Substitutions in a nanobody modelled against a MerR family transcriptional regulator

Target, a MerR family regulator from Pseudomonadota (possibly a single domain): MENGNRLPQLAICILEEQTQVTLADLCHACAVHAERIIELVDIGLLEPRGREPARWRFSGASLQRARRALRLQRDIGVDLAGAALALELLDEIESLRARLRALGGE

Starting nanobody: QVQLVESGGGSVQAGGSLRLSCVASGDTFGIFIMGWFRQAPGKEREGVAALDTDDGETYYADSVKGRFTVSLDNAKNTVYLQMNSLKPEDTALYYCAAAGSDPSSGSYNSSKVYWGQGTQVTVSA

The site is largely helical, with a hydrophobic strip from target P8 to L15, a patch around G60, A61 and Q64, and a basic cluster at R67, R68 and R71. The nanobody also reaches the target loop at L45 to E47 and the stretch from L90 to R101. All structures and binding effects described here are computed, and none is measured. Numbering is sequential along each chain, with no antibody scheme applied. Substitutions are always in the binder, and each mutant is compared with the parent, meaning the best design up to that point.

In A50E+Y108S, binder A50 in CDR2 initially grazes target I12 and L15, while Y108 in CDR3 lies against target D91 and E94 and hydrogen-bonds to the D91 backbone. With these substitutions, the binder is predicted to bind less strongly, and the parent stays. No reliable complex emerges. A charge beside hydrophobic residues or the loss of the ring could be responsible.

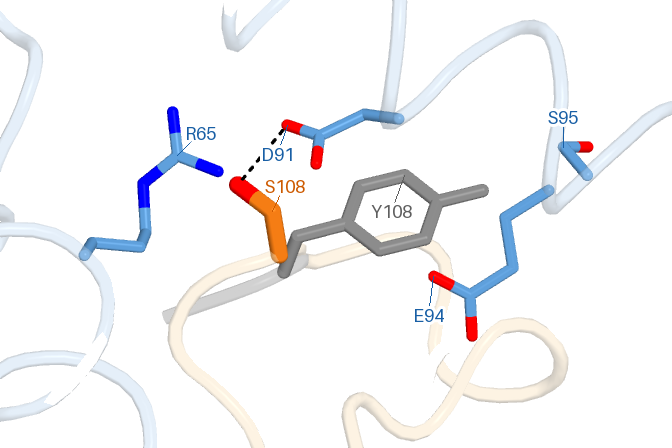
Y108S near target R65, D91, E94 and S95, with the old side chain gray, the new one orange and target residues blue. The close-ups each come from a single predicted structure, whose polar contacts are dashed; the text goes by what most predictions agree on, which may be fewer bonds.

T58M+S111Q alters binder T58 in CDR2, which has no lasting target contact, and S111 in CDR3, which rests on target A61. The pair favors binding in the model and becomes the parent. Binder M58 only brushes target P8, whereas Q111 hydrogen-bonds to the backbone of target I14, G60 and A61. The reach of the amide is a plausible explanation, although neither substitution is tested alone.

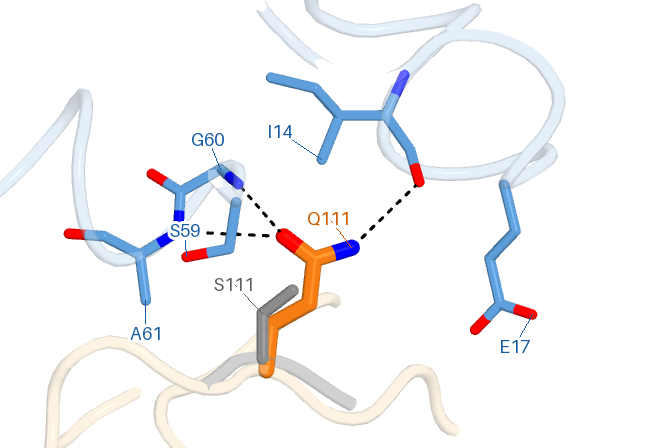
S111Q with target I14, E17, S59, G60 and A61.

D27I+A97R replaces binder D27 in CDR1, salt-bridged to target R101, and binder A97 in CDR3, at the edge of target L15. The computed verdict is a large loss, leaving the parent unchanged. The model cannot place this mutant with confidence. Isoleucine cannot form the salt bridge, and arginine may be too large and polar beside the leucine.

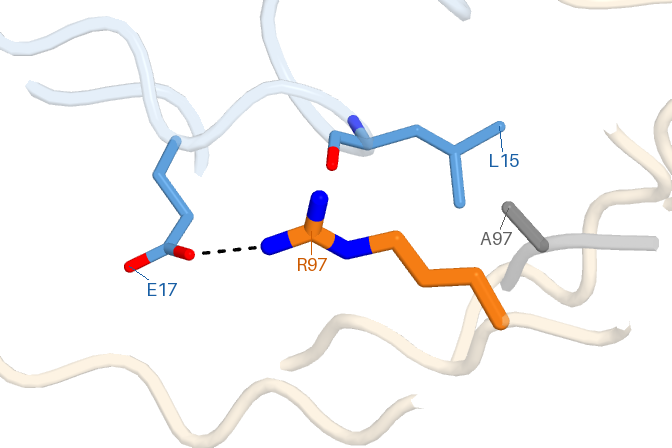
A97R with target L15 and E17.

D27R+Y108F reverses the binder charge facing target R101 and removes the hydroxyl from the tyrosine that hydrogen-bonds to the backbone of target D91. This mutant is expected to bind worse and is set aside. Binder R27 finds no stable partner, and F108 contacts target R65 and D91 without the hydrogen bond. Either missing polar interaction could contribute.

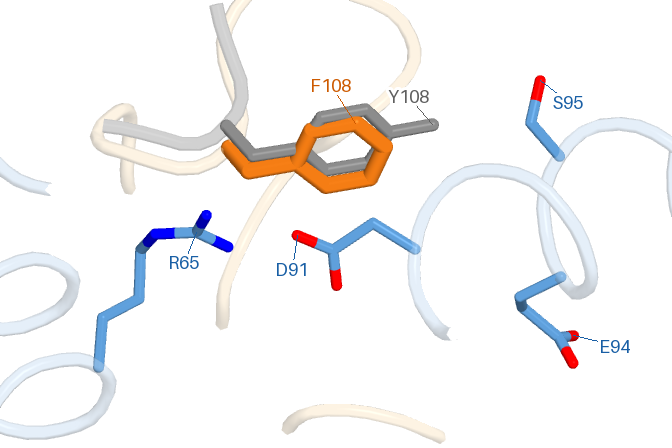
Y108F with target R65, D91, E94 and S95.

D52F+Y59W lies in CDR2. Binder D52 touches target L7, hydrogen-bonds to Q64 and pairs with R67, while binder Y59 covers target P8 and I12. So substituted, the binder is predicted to bind far more strongly, and it becomes the parent. Binder F52 sits among target L7, A11, L63 and R67, and W59 spans target P8, Q9 and I12. Binder D54 gains a salt bridge to target R67 and loses one to R68. The two rings probably bury enough nonpolar surface to outweigh the lost polar contacts, though their separate shares are unknown.

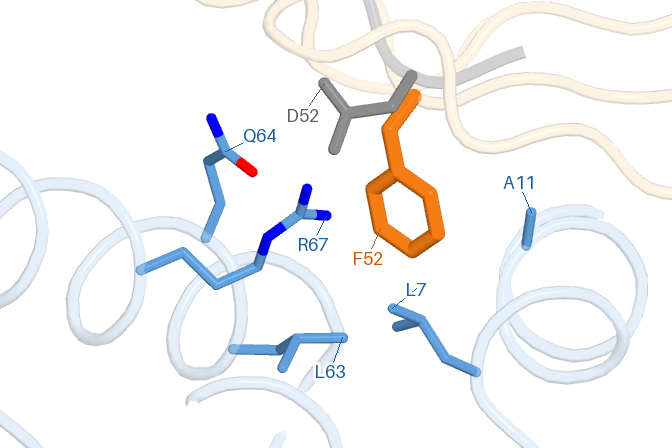
D52F with target L7, A11, L63, Q64 and R67.

I33Y+S110T changes binder I33 in CDR1, seated on target A11, I14 and L15, and S110 in CDR3, which skims target A61. The pair strongly disfavors modelled binding and is dropped. Binder T110 remains marginal, while Y33 keeps target I14 and L15 but loses A11. Binder A50 and F52 also lose contacts, suggesting that tyrosine crowds this strip, although the threonine cannot be excluded.

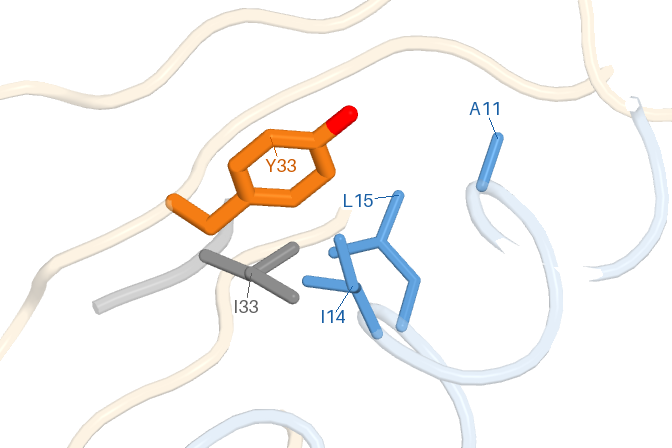
I33Y with target A11, I14 and L15.

F32W enlarges a CDR1 ring that lies over target G60, A61 and Q64. The predicted result is a large loss, so the parent stands. Binder W32 gains target I14 and L63 but leaves A61. Binder F52 loses target L63, and binder D54 loses its hydrogen bond to target Q64. The indole appears to fit only by disturbing its neighbors.

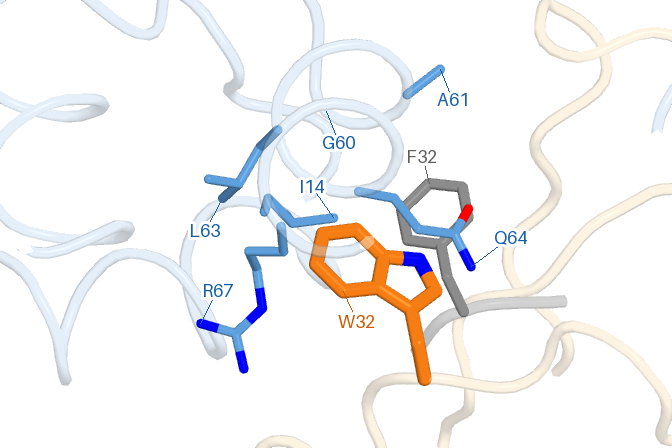
F32W with target I14, G60, A61, L63, Q64 and R67.

F32Y+Q111K adds a hydroxyl to that ring and replaces the binder glutamine that hydrogen-bonds to the backbone of target G60 and A61. This mutant is expected to bind much worse and is not kept. Its binding mode is too uncertain to assign contacts. The patch may lack room for the hydroxyl, or lysine may be a poor substitute for the amide.

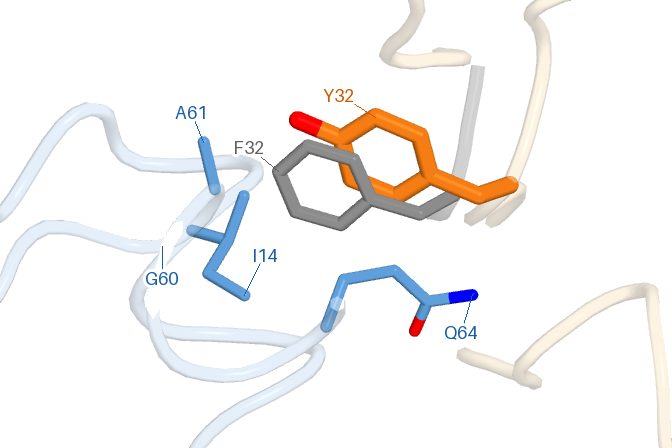
F32Y with target I14, G60, A61 and Q64.

D27L+F32N removes both the acid paired with target R101 and the ring covering target G60, A61 and Q64. With both replaced, the binder is predicted to bind far less strongly, and the parent is retained. The nanobody shifts on the target, with binder L27 disengaged and N32 only grazing target Q64. Binder F29 also leaves target I93 and R97, consistent with a general loosening of CDR1.

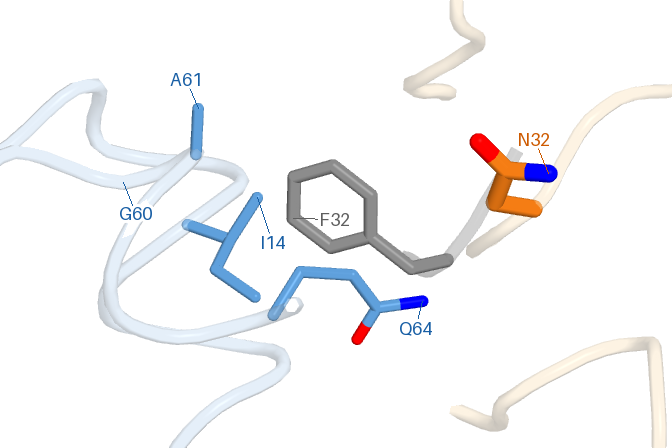
F32N with target I14, G60, A61 and Q64.

G56S adds a small side chain at a CDR2 position with no persistent target contact. It favors binding in the model and joins the parent. The serine makes no lasting contact either, but its neighbors gain some: the binder D54 backbone hydrogen-bonds to target R71, binder D55 meets target L7, and binder E57 forms a salt bridge with target R6. Serine is less flexible than glycine and may help shape the loop.

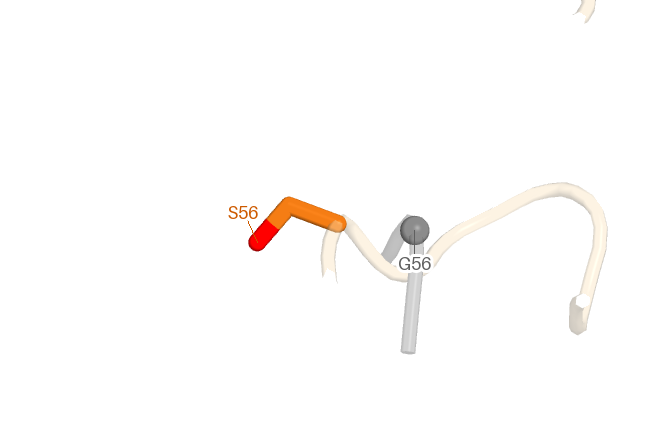
G56S, with no target residue close enough to be drawn.

D54W replaces a CDR2 acid that hydrogen-bonds to target Q64, pairs with R67 and R71, and binds R71 through its backbone as well. The computed verdict is a loss, and D54 stays. Binder W54 leans on target L63, Q64 and R67 without those polar bonds, while binder F29 moves from target I93 and R97 to R68. Packing apparently cannot replace charge pairing here.

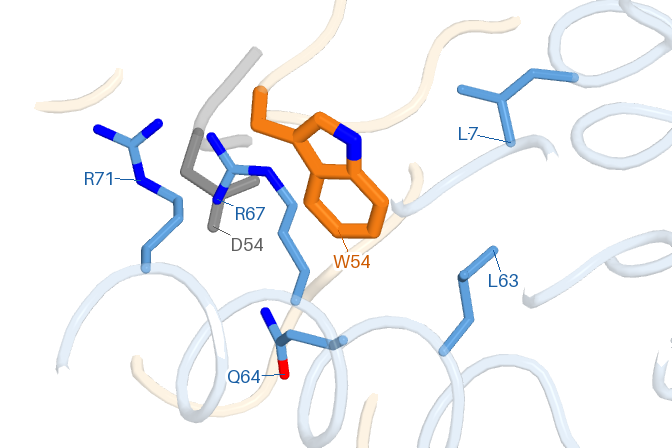
D54W with target L7, L63, Q64, R67 and R71.

N109D alters a CDR3 amide. Binder N109 rests on target L46 and E47 and hydrogen-bonds to S62 and the backbone of L45 and E47, while its own backbone binds target S59. The mutant is expected to bind worse and is discarded. Only the S59 bond survives, and binder S107 and Y108 lose their bonds to target E47 and D91. Aspartate lacks the amide's hydrogen-bond donor and is probably repelled by target E47.

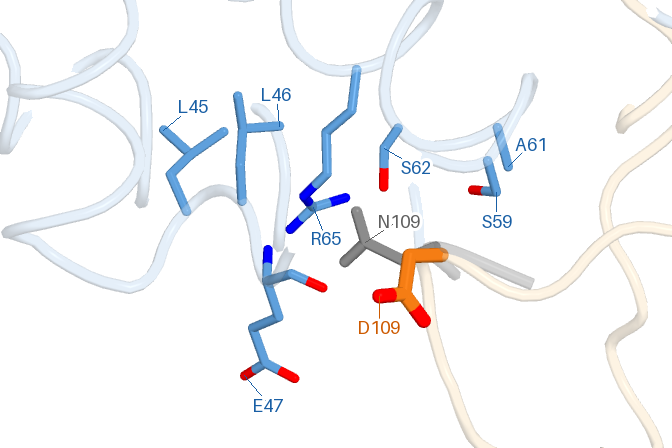
N109D with target L45, L46, E47, S59, A61, S62 and R65.

F52T shortens the binder side chain lodged among target L7, A11, L63 and R67. With threonine here, the binder is predicted to bind far less strongly, so F52 remains. Binder T52 scarcely reaches target R67, and binder A50, D54 and D55 each lose a contact. This supports the idea that the ring fills a space that smaller residues leave open.

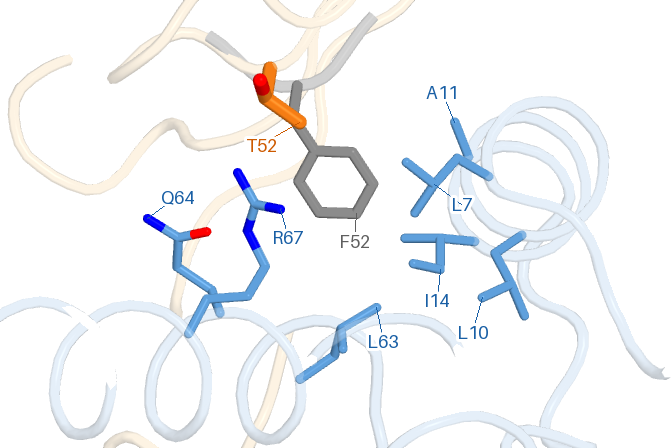
F52T with target L7, L10, A11, I14, L63, Q64 and R67.

D27E+S101R lengthens binder D27, which touches target A98 and pairs with target R101, and replaces binder S101 in CDR3, hydrogen-bonded to target E94. The pair strongly disfavors predicted binding and is not adopted. Neither new side chain holds a target contact, and binder F29 loses target I93 and R97. Both charges look complementary, so length and geometry may be the obstacle.

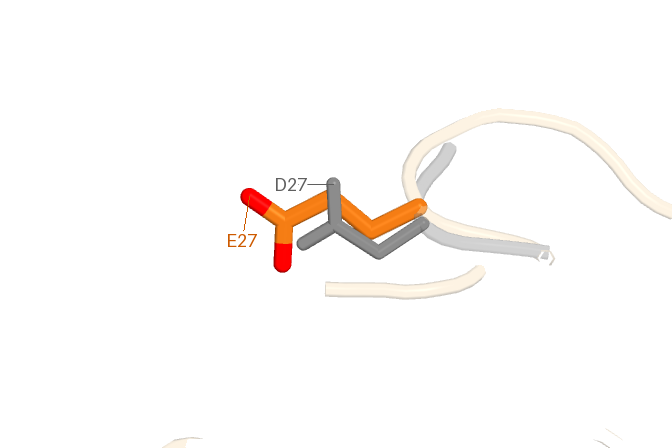
D27E, with the old binder laid onto the new pose and no target residue close enough to be drawn.

W59L replaces the CDR2 indole that covers target P8, Q9 and I12 and now hydrogen-bonds to Q9. The modelled result is a large loss, and the parent is kept. Binder L59 touches only target L7, and the salt bridge from binder E57 to target R6 disappears. A broad aromatic face seems to suit this surface better than an aliphatic chain.

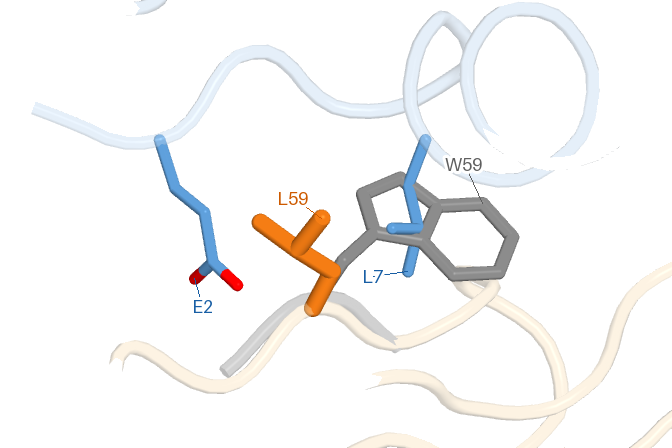
W59L with target E2 and L7, the old binder laid onto the new pose.

D54Y+D55E changes both binder acids paired with target R67 and R71, of which D54 also binds target Q64 and D55 touches target L7. This mutant is expected to bind much worse and is left behind. Binder E55 preserves the salt bridges, but Y54 only skims target Q64, R68 and R71. Losing D54 probably contributes, as it does in D54W, although the longer glutamate may also matter.

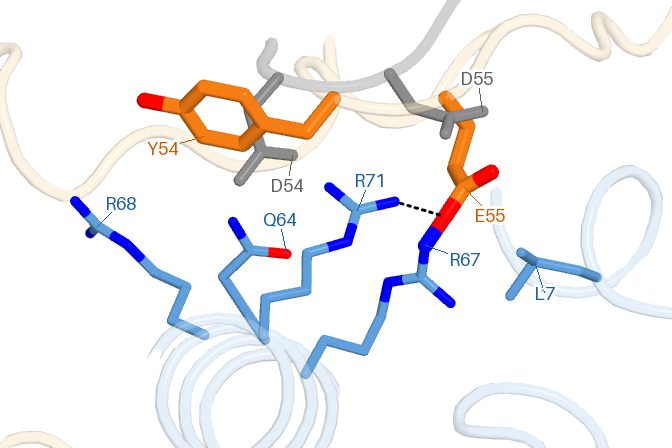
D54Y+D55E with target L7, Q64, R67, R68 and R71.

N109S+Q111W replaces two CDR3 amides: binder N109, anchored on target L45 to E47, S59 and S62, and binder Q111, which touches target S59 and binds the G60 and A61 backbone. This binder is predicted to bind far less strongly, so the parent holds. Binder S109 just reaches target A61, while W111 lies on target I14, G60, A61 and Q64, and binder F32 leaves G60. The added packing seems unable to offset the missing hydrogen bonds.

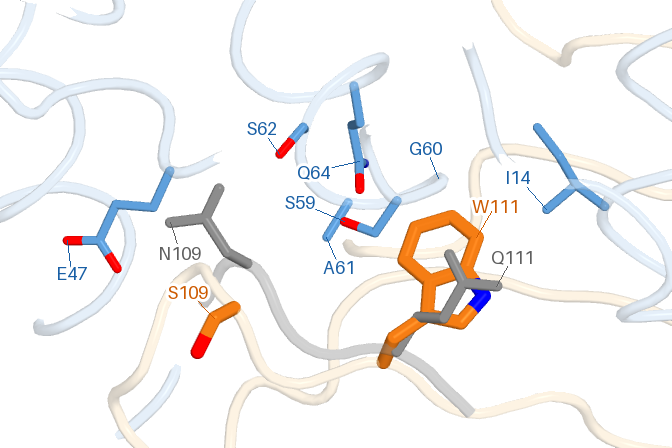
N109S+Q111W with target I14, E47, S59, G60, A61, S62 and Q64.

D55H+Y108G removes the binder acid contacting target L7, R67 and R71 and the tyrosine engaging target D91 and E94. The pair strongly disfavors computed binding and is not carried forward. Binder H55 has no lasting partner, and G108 makes only glancing contact with target A61, R65 and D91. Separate parts of the interface are weakened together, so the loss cannot be apportioned.

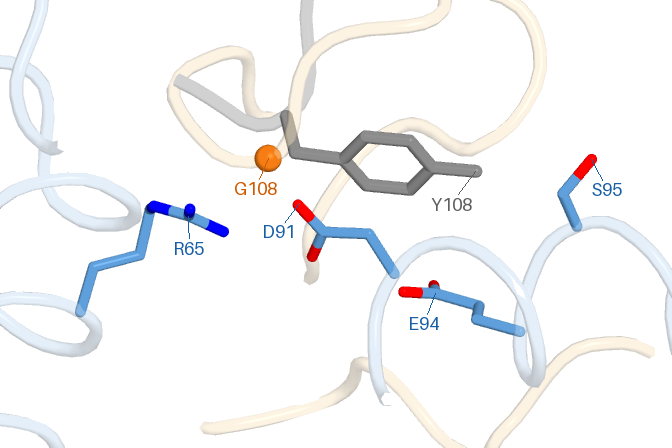
Y108G with target R65, D91, E94 and S95.

The best design carries D52F+G56S+T58M+Y59W+S111Q. It has a confidently modelled interface and is predicted to bind far better than the starting nanobody.

Final nanobody: QVQLVESGGGSVQAGGSLRLSCVASGDTFGIFIMGWFRQAPGKEREGVAALFTDDSEMWYADSVKGRFTVSLDNAKNTVYLQMNSLKPEDTALYYCAAAGSDPSSGSYNSQKVYWGQGTQVTVSA

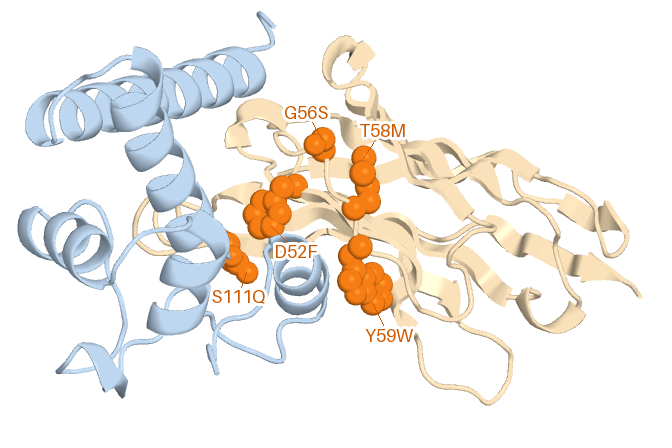
The final complex, with the target pale blue, the binder pale orange and side chains that differ from the start shown as orange spheres.

For this target, the predictions favor large aromatics at binder positions 52 and 59, covering the surface around target L7 to I12 and L63, and serine over glycine at binder position 56. They favor phenylalanine at binder position 32 over target G60 and A61, an acid at binder position 54 facing target R67 and R71, and a neutral amide at binder position 109 beside target E47. Evidence from paired substitutions is less direct, but supports keeping binder D27, I33, D55, Y108 and Q111, along with small residues at binder positions 50 and 97 near target L15. The changes to avoid are shrinking the CDR2 aromatics, enlarging the binder residues at 32 and 33, placing an acid against target E47, and trading well-positioned polar bonds for bulk.